# Designing a minibinder against a putative pre-16S rRNA nuclease

A tryptophan on a strand of the target offers a binder its broad aromatic ring, with a leucine and a phenylalanine nearby and a glycine-rich loop elsewhere in the site. The target is a putative pre-16S rRNA nuclease from Candidatus Magasanikbacteria, possibly just one domain of it, and the binder is an 88-residue miniprotein. All structures and outcomes here are model predictions, untested by experiment.

Target sequence: MNILAIDYGSKNIGLAWVQAGLDVVLPFGRISALSGTGKGRGGVEDVARVIKEEGVGLAVVGLPLGLDGKENENTRRVRSFARELRQAAGIPVKLFDERFTSQAADRLGQGGASRDEKAAMAILETYLGQEKRSGSGPDRL

Starting binder: SEEERRAYRRALEKIYGQYEPALGSPNYSKRIRRALIRMMFFQAHAEAGLPPPTEEEAELYLEAVADTLYDPTVEDLEEAFAEVVAAQ

Predicted starting complex, target first:
Amino acid sequence: MNILAIDYGSKNIGLAWVQAGLDVVLPFGRISALSGTGKGRGGVEDVARVIKEEGVGLAVVGLPLGLDGKENENTRRVRSFARELRQAAGIPVKLFDERFTSQAADRLGQGGASRDEKAAMAILETYLGQEKRSGSGPDRL
Amino acid sequence: SEEERRAYRRALEKIYGQYEPALGSPNYSKRIRRALIRMMFFQAHAEAGLPPPTEEEAELYLEAVADTLYDPTVEDLEEAFAEVVAAQ
């Protein structure tokens, strides 16, 4: 199964891709969050197109909570994006608490990734690590 | 240089095994294969103790690999590196 991790920012959306089981996490591009032309959240249609073209079966979206775990404006924006992406792409979309992303970004930066792509790769690496340990992740809803 | 080429080759041999199953996977898009090769190029530089490549060097590398994109060998990837170095 192919998994896409998404770092949804106010200006830019970072992407990372993996085929589960091979564990080679790829930086996979950057999309403008500002380029929406329709009624939906910016970048939804562009990300949905990547999902379709690359055979993605699961999207993992980073959830930016405050340090105290409280939701803020960024959290609400990301939840809206994730909801719209599920509707547009027709695949499962999981939210992943960014407070627990690892320091893997420095290691992954050896792959020539942009800052936005590194954030997405860190989400994906941490998600895969929690799935291997099974059952203990903070967002197992 | 020949020293850089040898360092790159040794680095590539260390990392190639983790990528080999992905490189041989059927049905990967050209975009995925290019992303794999690009990441290997940067990782091999880091492993070899070479400066990170520029974006121009990465694009030249992908052009040099284009004929073997769907099943590159260590030799193909090393030869592509030598082509990029020669273009400097």

At the start, the binder's second helix runs across the site, with Ile32 against the target's Trp17, Phe28 and Glu54, Ala35, Leu36 and Met39 around its Leu26, and Phe42 over its Gly111 and Gly112. The binder's first helix and the following loop add Tyr19, Tyr28 and Ser29. Each round makes one substitution in the running best.

Round 1. Serine in place of Ala35 is predicted to make a tighter binder than the starting design. Serine keeps alanine's contact with the target's Leu26 and adds a hydrogen bond to the backbone of its Pro27, while the binder's Tyr28 reaches the target's Leu22. A small hydroxyl plausibly suits a tight spot beside exposed backbone. Ser35 is carried forward.

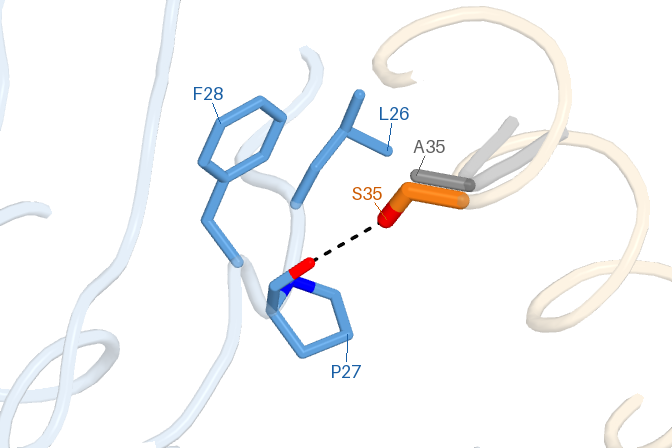
Serine in place of Ala35 near the target's Leu26, Pro27 and Phe28, with the old side chain gray, the new one orange and target residues blue. Each close-up shows one of several predicted models, with close polar atoms joined by dashes; the discussion ignores those that don't recur across predictions.

Round 2. For asparagine in place of Phe42, predicted binding is far lower. The phenyl ring lies against the target's Gly111 and Gly112, but with asparagine the binder cannot be placed reliably. Glycines leave their backbone open to a flat ring, and a short polar amide is probably a poor cover for it. Phe42 stays.

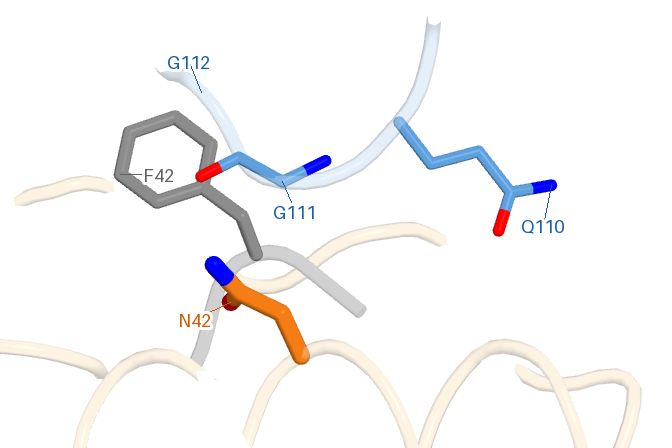
Asparagine in place of Phe42, with the target's Gln110, Gly111 and Gly112.

Round 3. The first helix receives phenylalanine in place of Tyr19, and the predicted outcome for binding is a decline. Either ring touches the target's Val24, and the binder's Met39 even gains contact with the target's Pro27. The missing hydroxyl seems to matter, though the contacts do not show why. Tyr19 is kept.

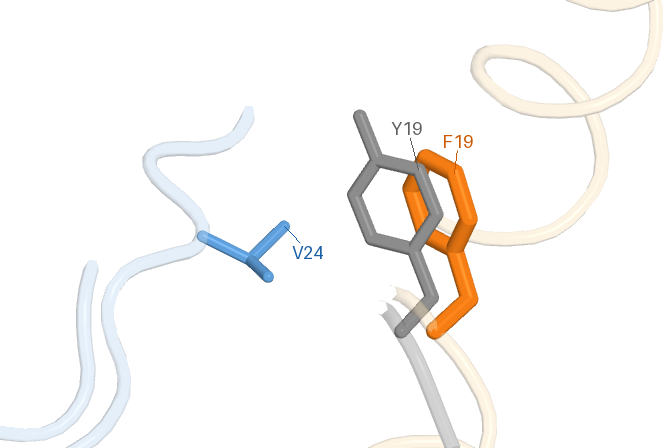
Phenylalanine in place of Tyr19, beside the target's Val24.

Round 4. The mutant with valine in place of Leu36 is expected to bind far less avidly than the running best. Leucine rests against the target's Leu26, whereas valine yields no dependable model of the complex. Shorter, branched close to the backbone and less comfortable in a helix, valine may fail to fill the same space. Leu36 stays.

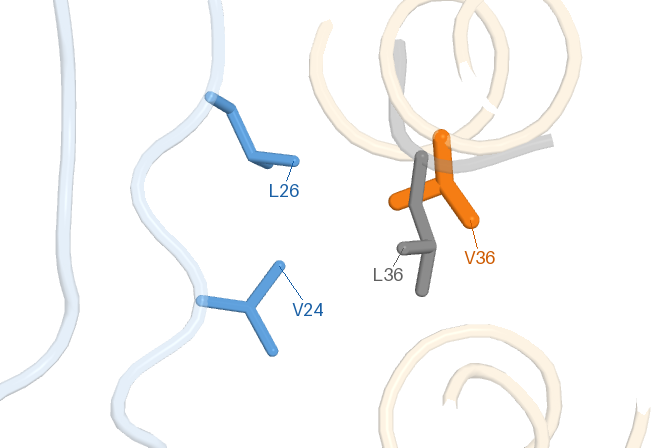
Valine in place of Leu36, with the target's Val24 and Leu26.

Round 5. Applied to the running best, glutamate in place of Phe42 is predicted to disfavor binding strongly. As with asparagine, the ring over the target's Gly111 and Gly112 is gone and the binder's placement becomes uncertain. Both results suggest that this loop needs a broad nonpolar face, so Phe42 remains.

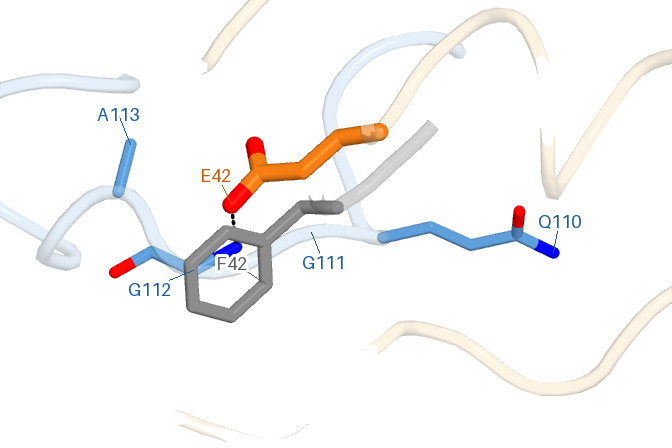
Glutamate in place of Phe42, with the target's Gln110 through Ala113.

Round 6. Glutamate in place of Gln43 is predicted to make a looser binder than the running best. Glutamine only grazes the target's Gln110, and glutamate holds no lasting contact. The two are nearly the same shape, so the negative charge is the probable cause, perhaps because it sits poorly near the loop's backbone oxygens. Gln43 is retained.

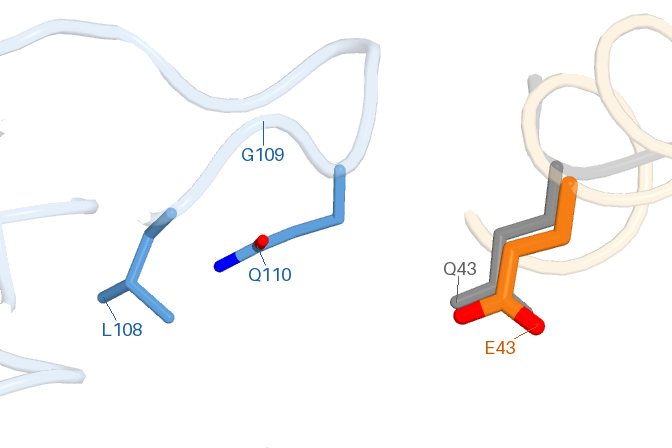
Glutamate in place of Gln43, near the target's Leu108, Gly109 and Gln110.

Round 7. For phenylalanine in place of Leu36, computed binding is much lower. Yet the ring keeps the target's Leu26 and reaches its Trp17 and Val24, and the binder's Gln18 and Met39 also meet that valine. More contact need not mean a better fit: with valine also faring badly, the position appears to need a particular shape. Leu36 stays.

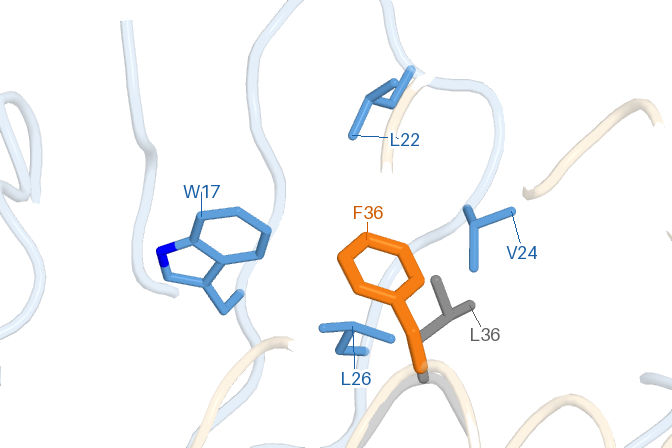
Phenylalanine in place of Leu36, among the target's Trp17, Leu22, Val24 and Leu26.

Round 8. With arginine in place of Gln43, the predicted outcome for binding is essentially no change. Arginine brushes the target's Gly111 as well as Gln110, while the binder's Tyr28 loses the target's Leu22. This peripheral position seems to accept a positive charge more readily than a negative one, without gaining from it. Gln43 remains.

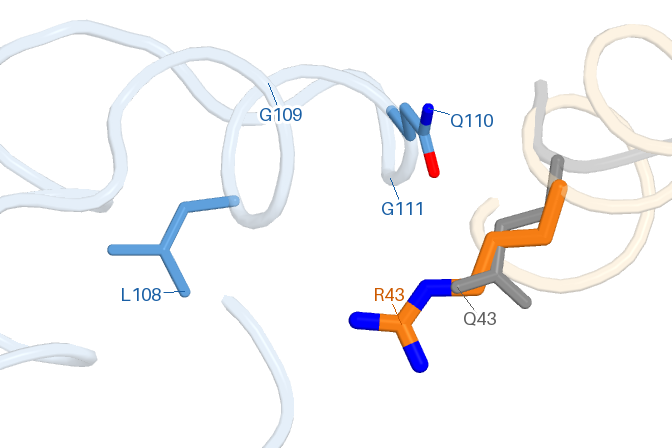
Arginine in place of Gln43, with the target's Leu108 through Gly111.

Round 9. The mutant with methionine in place of Ala46 is expected to bind less avidly than the running best. Alanine's methyl group sits against the target's Gln110, and the longer methionine meets Gly109 instead. That exchange alone does not clearly explain the drop. Ala46 is kept.

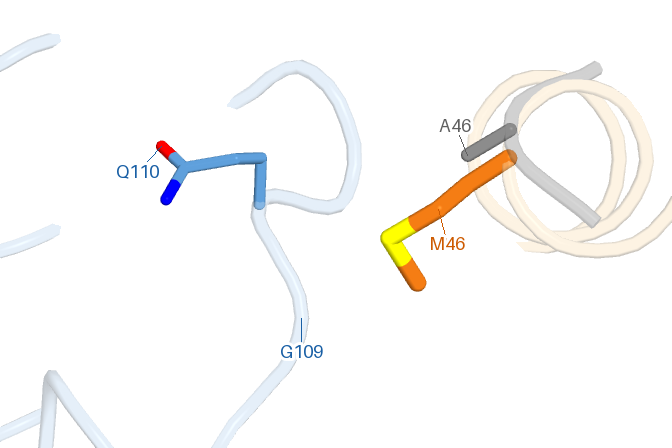
Methionine in place of Ala46, beside the target's Gly109 and Gln110.

Round 10. Applied to the running best, threonine in place of Asn27 is expected to favor binding. The asparagine, in the binder's loop, has no persistent partner on the target. Threonine forms a hydrogen bond to the target's Gln19, while the binder's Tyr28 gives up its own bond to that residue. The short, less flexible threonine may be the better-placed partner, and Thr27 joins Ser35 in the running best.

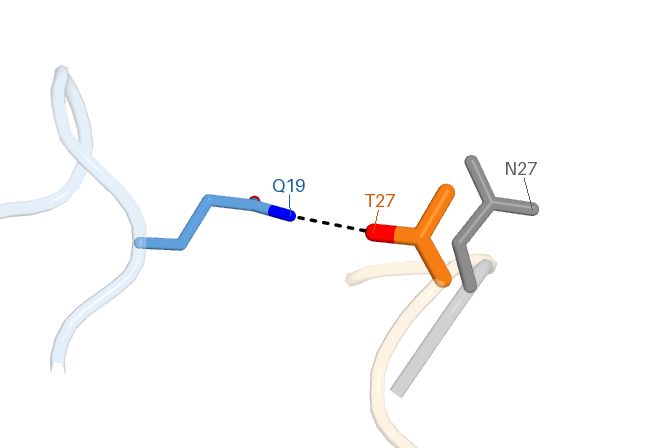
Threonine in place of Asn27, with the target's Gln19.

Round 11. Alanine in place of Ser35, a return to the original residue, is predicted to make the binder neither tighter nor looser. Alanine touches the target's Phe28, giving up the Leu26 contact and the hydrogen bond to Pro27, and the binder's Arg38 no longer leans on the target's Gly112. This tempers round 1: with Thr27 present, the hydroxyl looks dispensable. Ser35 stays, since reverting brings no clear gain.

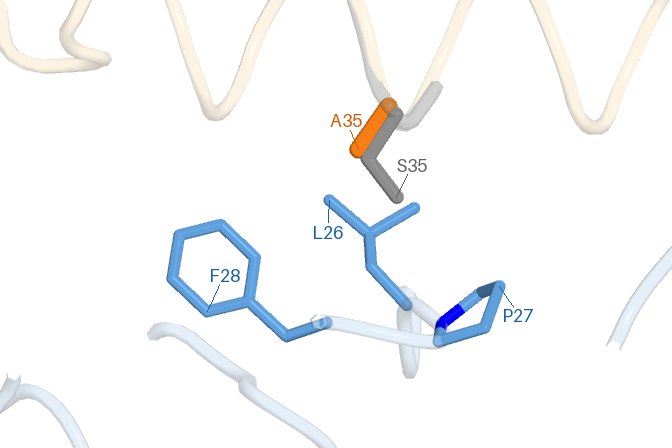
Alanine in place of Ser35, with the target's Leu26, Pro27 and Phe28.

Round 12. For methionine in place of Leu36, predicted binding is sharply lower. Methionine still touches the target's Leu26, but the binder shifts: its Met39 meets the target's Pro27, and the hydrogen bond to the target's Gln19 passes from Thr27 back to Tyr28. Smaller, larger and more flexible hydrophobic residues all fare badly here, suggesting that leucine's shape seats the helix. Leu36 remains.

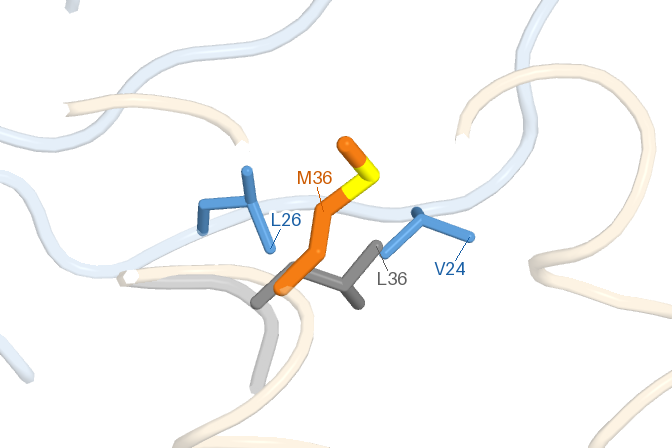
Methionine in place of Leu36, near the target's Val24 and Leu26.

Round 13. The second helix receives alanine in place of Ile32, and the predicted outcome for binding is an improvement. Alanine keeps the target's Trp17 and Phe28 but lets go of Glu54, which the binder's Arg31 now lies against. The binder's Ser25 gains a hydrogen bond to the target's Gln19, although Arg38 stops pressing on the target's Gly112 and Met39 leaves its Leu26. Less bulk may let this end of the helix settle against the aromatic rings. Ala32 is carried forward.

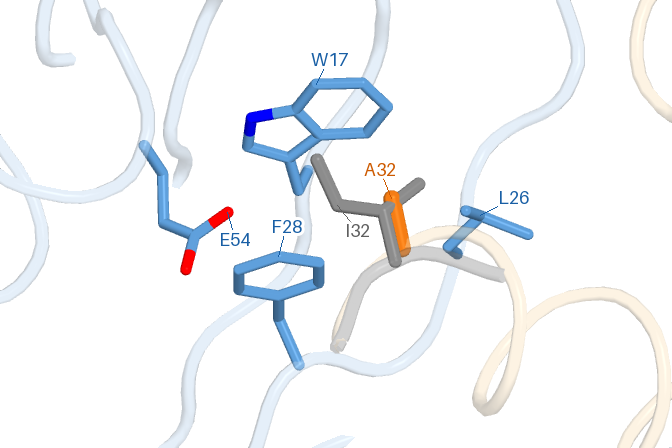
Alanine in place of Ile32, with the target's Trp17, Leu26, Phe28 and Glu54.

Round 14. The mutant with phenylalanine in place of Arg31 is expected to bind about as well as the running best. Arginine touches the target's Phe28 and Glu54 and forms a hydrogen bond to the Phe28 backbone. Phenylalanine keeps only the nonpolar contact with Phe28, so covering that residue may matter more than the polar interactions. Arg31 is retained.

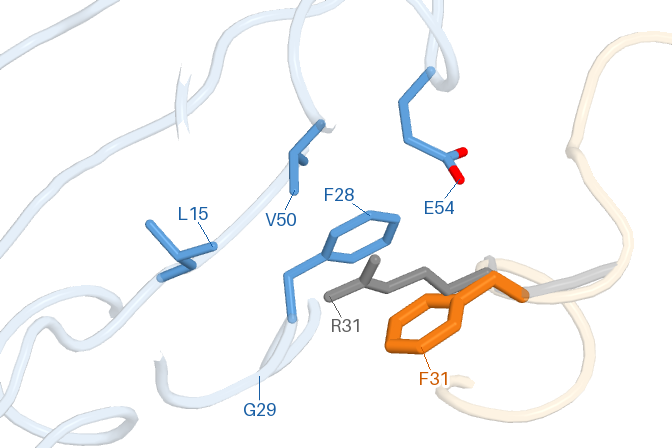
Phenylalanine in place of Arg31, with the target's Leu15, Phe28, Gly29, Val50 and Glu54.

Round 15. Applied to the running best, leucine in place of Ala46 is predicted to be roughly binding-neutral. It trades the target's Gln110 for a glancing contact with Leu108, while the binder's Arg38 and Met39 settle back against the target's Gly112 and Leu26, respectively. Bulk alone is therefore unlikely to explain methionine's result, though that came in an earlier design. Ala46 stays.

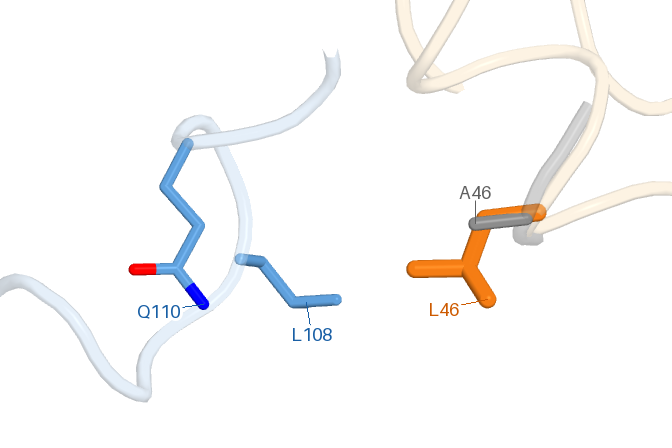
Leucine in place of Ala46, near the target's Leu108 and Gln110.

Round 16. Glutamate in place of Ala46 is predicted to leave the binder about as tight as the running best. It only skims the target's Gly109 and Gln110, and the binder's Met39 regains the target's Leu26. The position probably lies at the rim, where a charge can remain in water. Ala46 is kept.

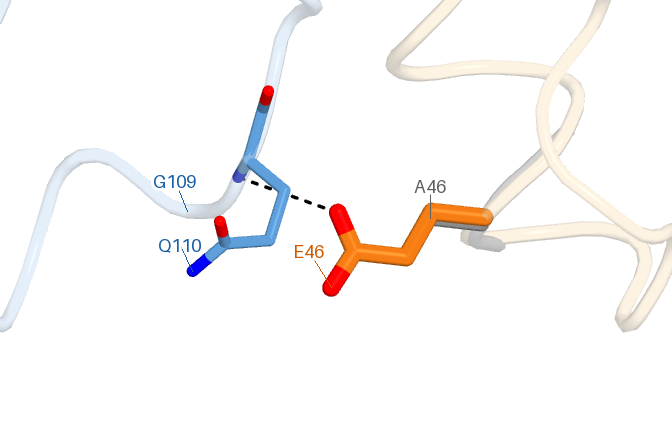
Glutamate in place of Ala46, beside the target's Gly109 and Gln110.

The best design overall comes from round 13 and carries Thr27, Ala32 and Ser35. It is predicted to bind far better than the starting design, with a confidently modelled interface.

Final binder: SEEERRAYRRALEKIYGQYEPALGSPTYSKRARRSLIRMMFFQAHAEAGLPPPTEEEAELYLEAVADTLYDPTVEDLEEAFAEVVAAQ

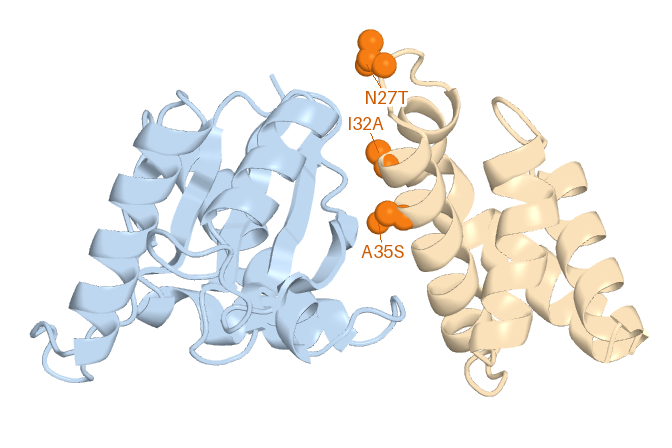
The whole final complex, with the target pale blue, the binder pale orange and the side chains that differ from the start as orange spheres.

What does this target want from a binder? Above all, the predictions favor Leu36 against the target's Leu26, and Phe42 over its Gly111 and Gly112. They also favor a small residue at binder position 32, facing the target's Trp17 and Phe28, and loop hydroxyls from Ser25 and Thr27 for its Gln19. Tyrosine is preferred to phenylalanine at binder position 19, beside the target's Val24.

Elsewhere the binder has more freedom: serine or, with Thr27 present, alanine at 35, arginine or phenylalanine at 31, glutamine or arginine at 43, and alanine, leucine or glutamate at 46. The predictions argue most strongly against reshaping Leu36 or putting a polar residue in place of Phe42, and also against glutamate at 43 and methionine at 46.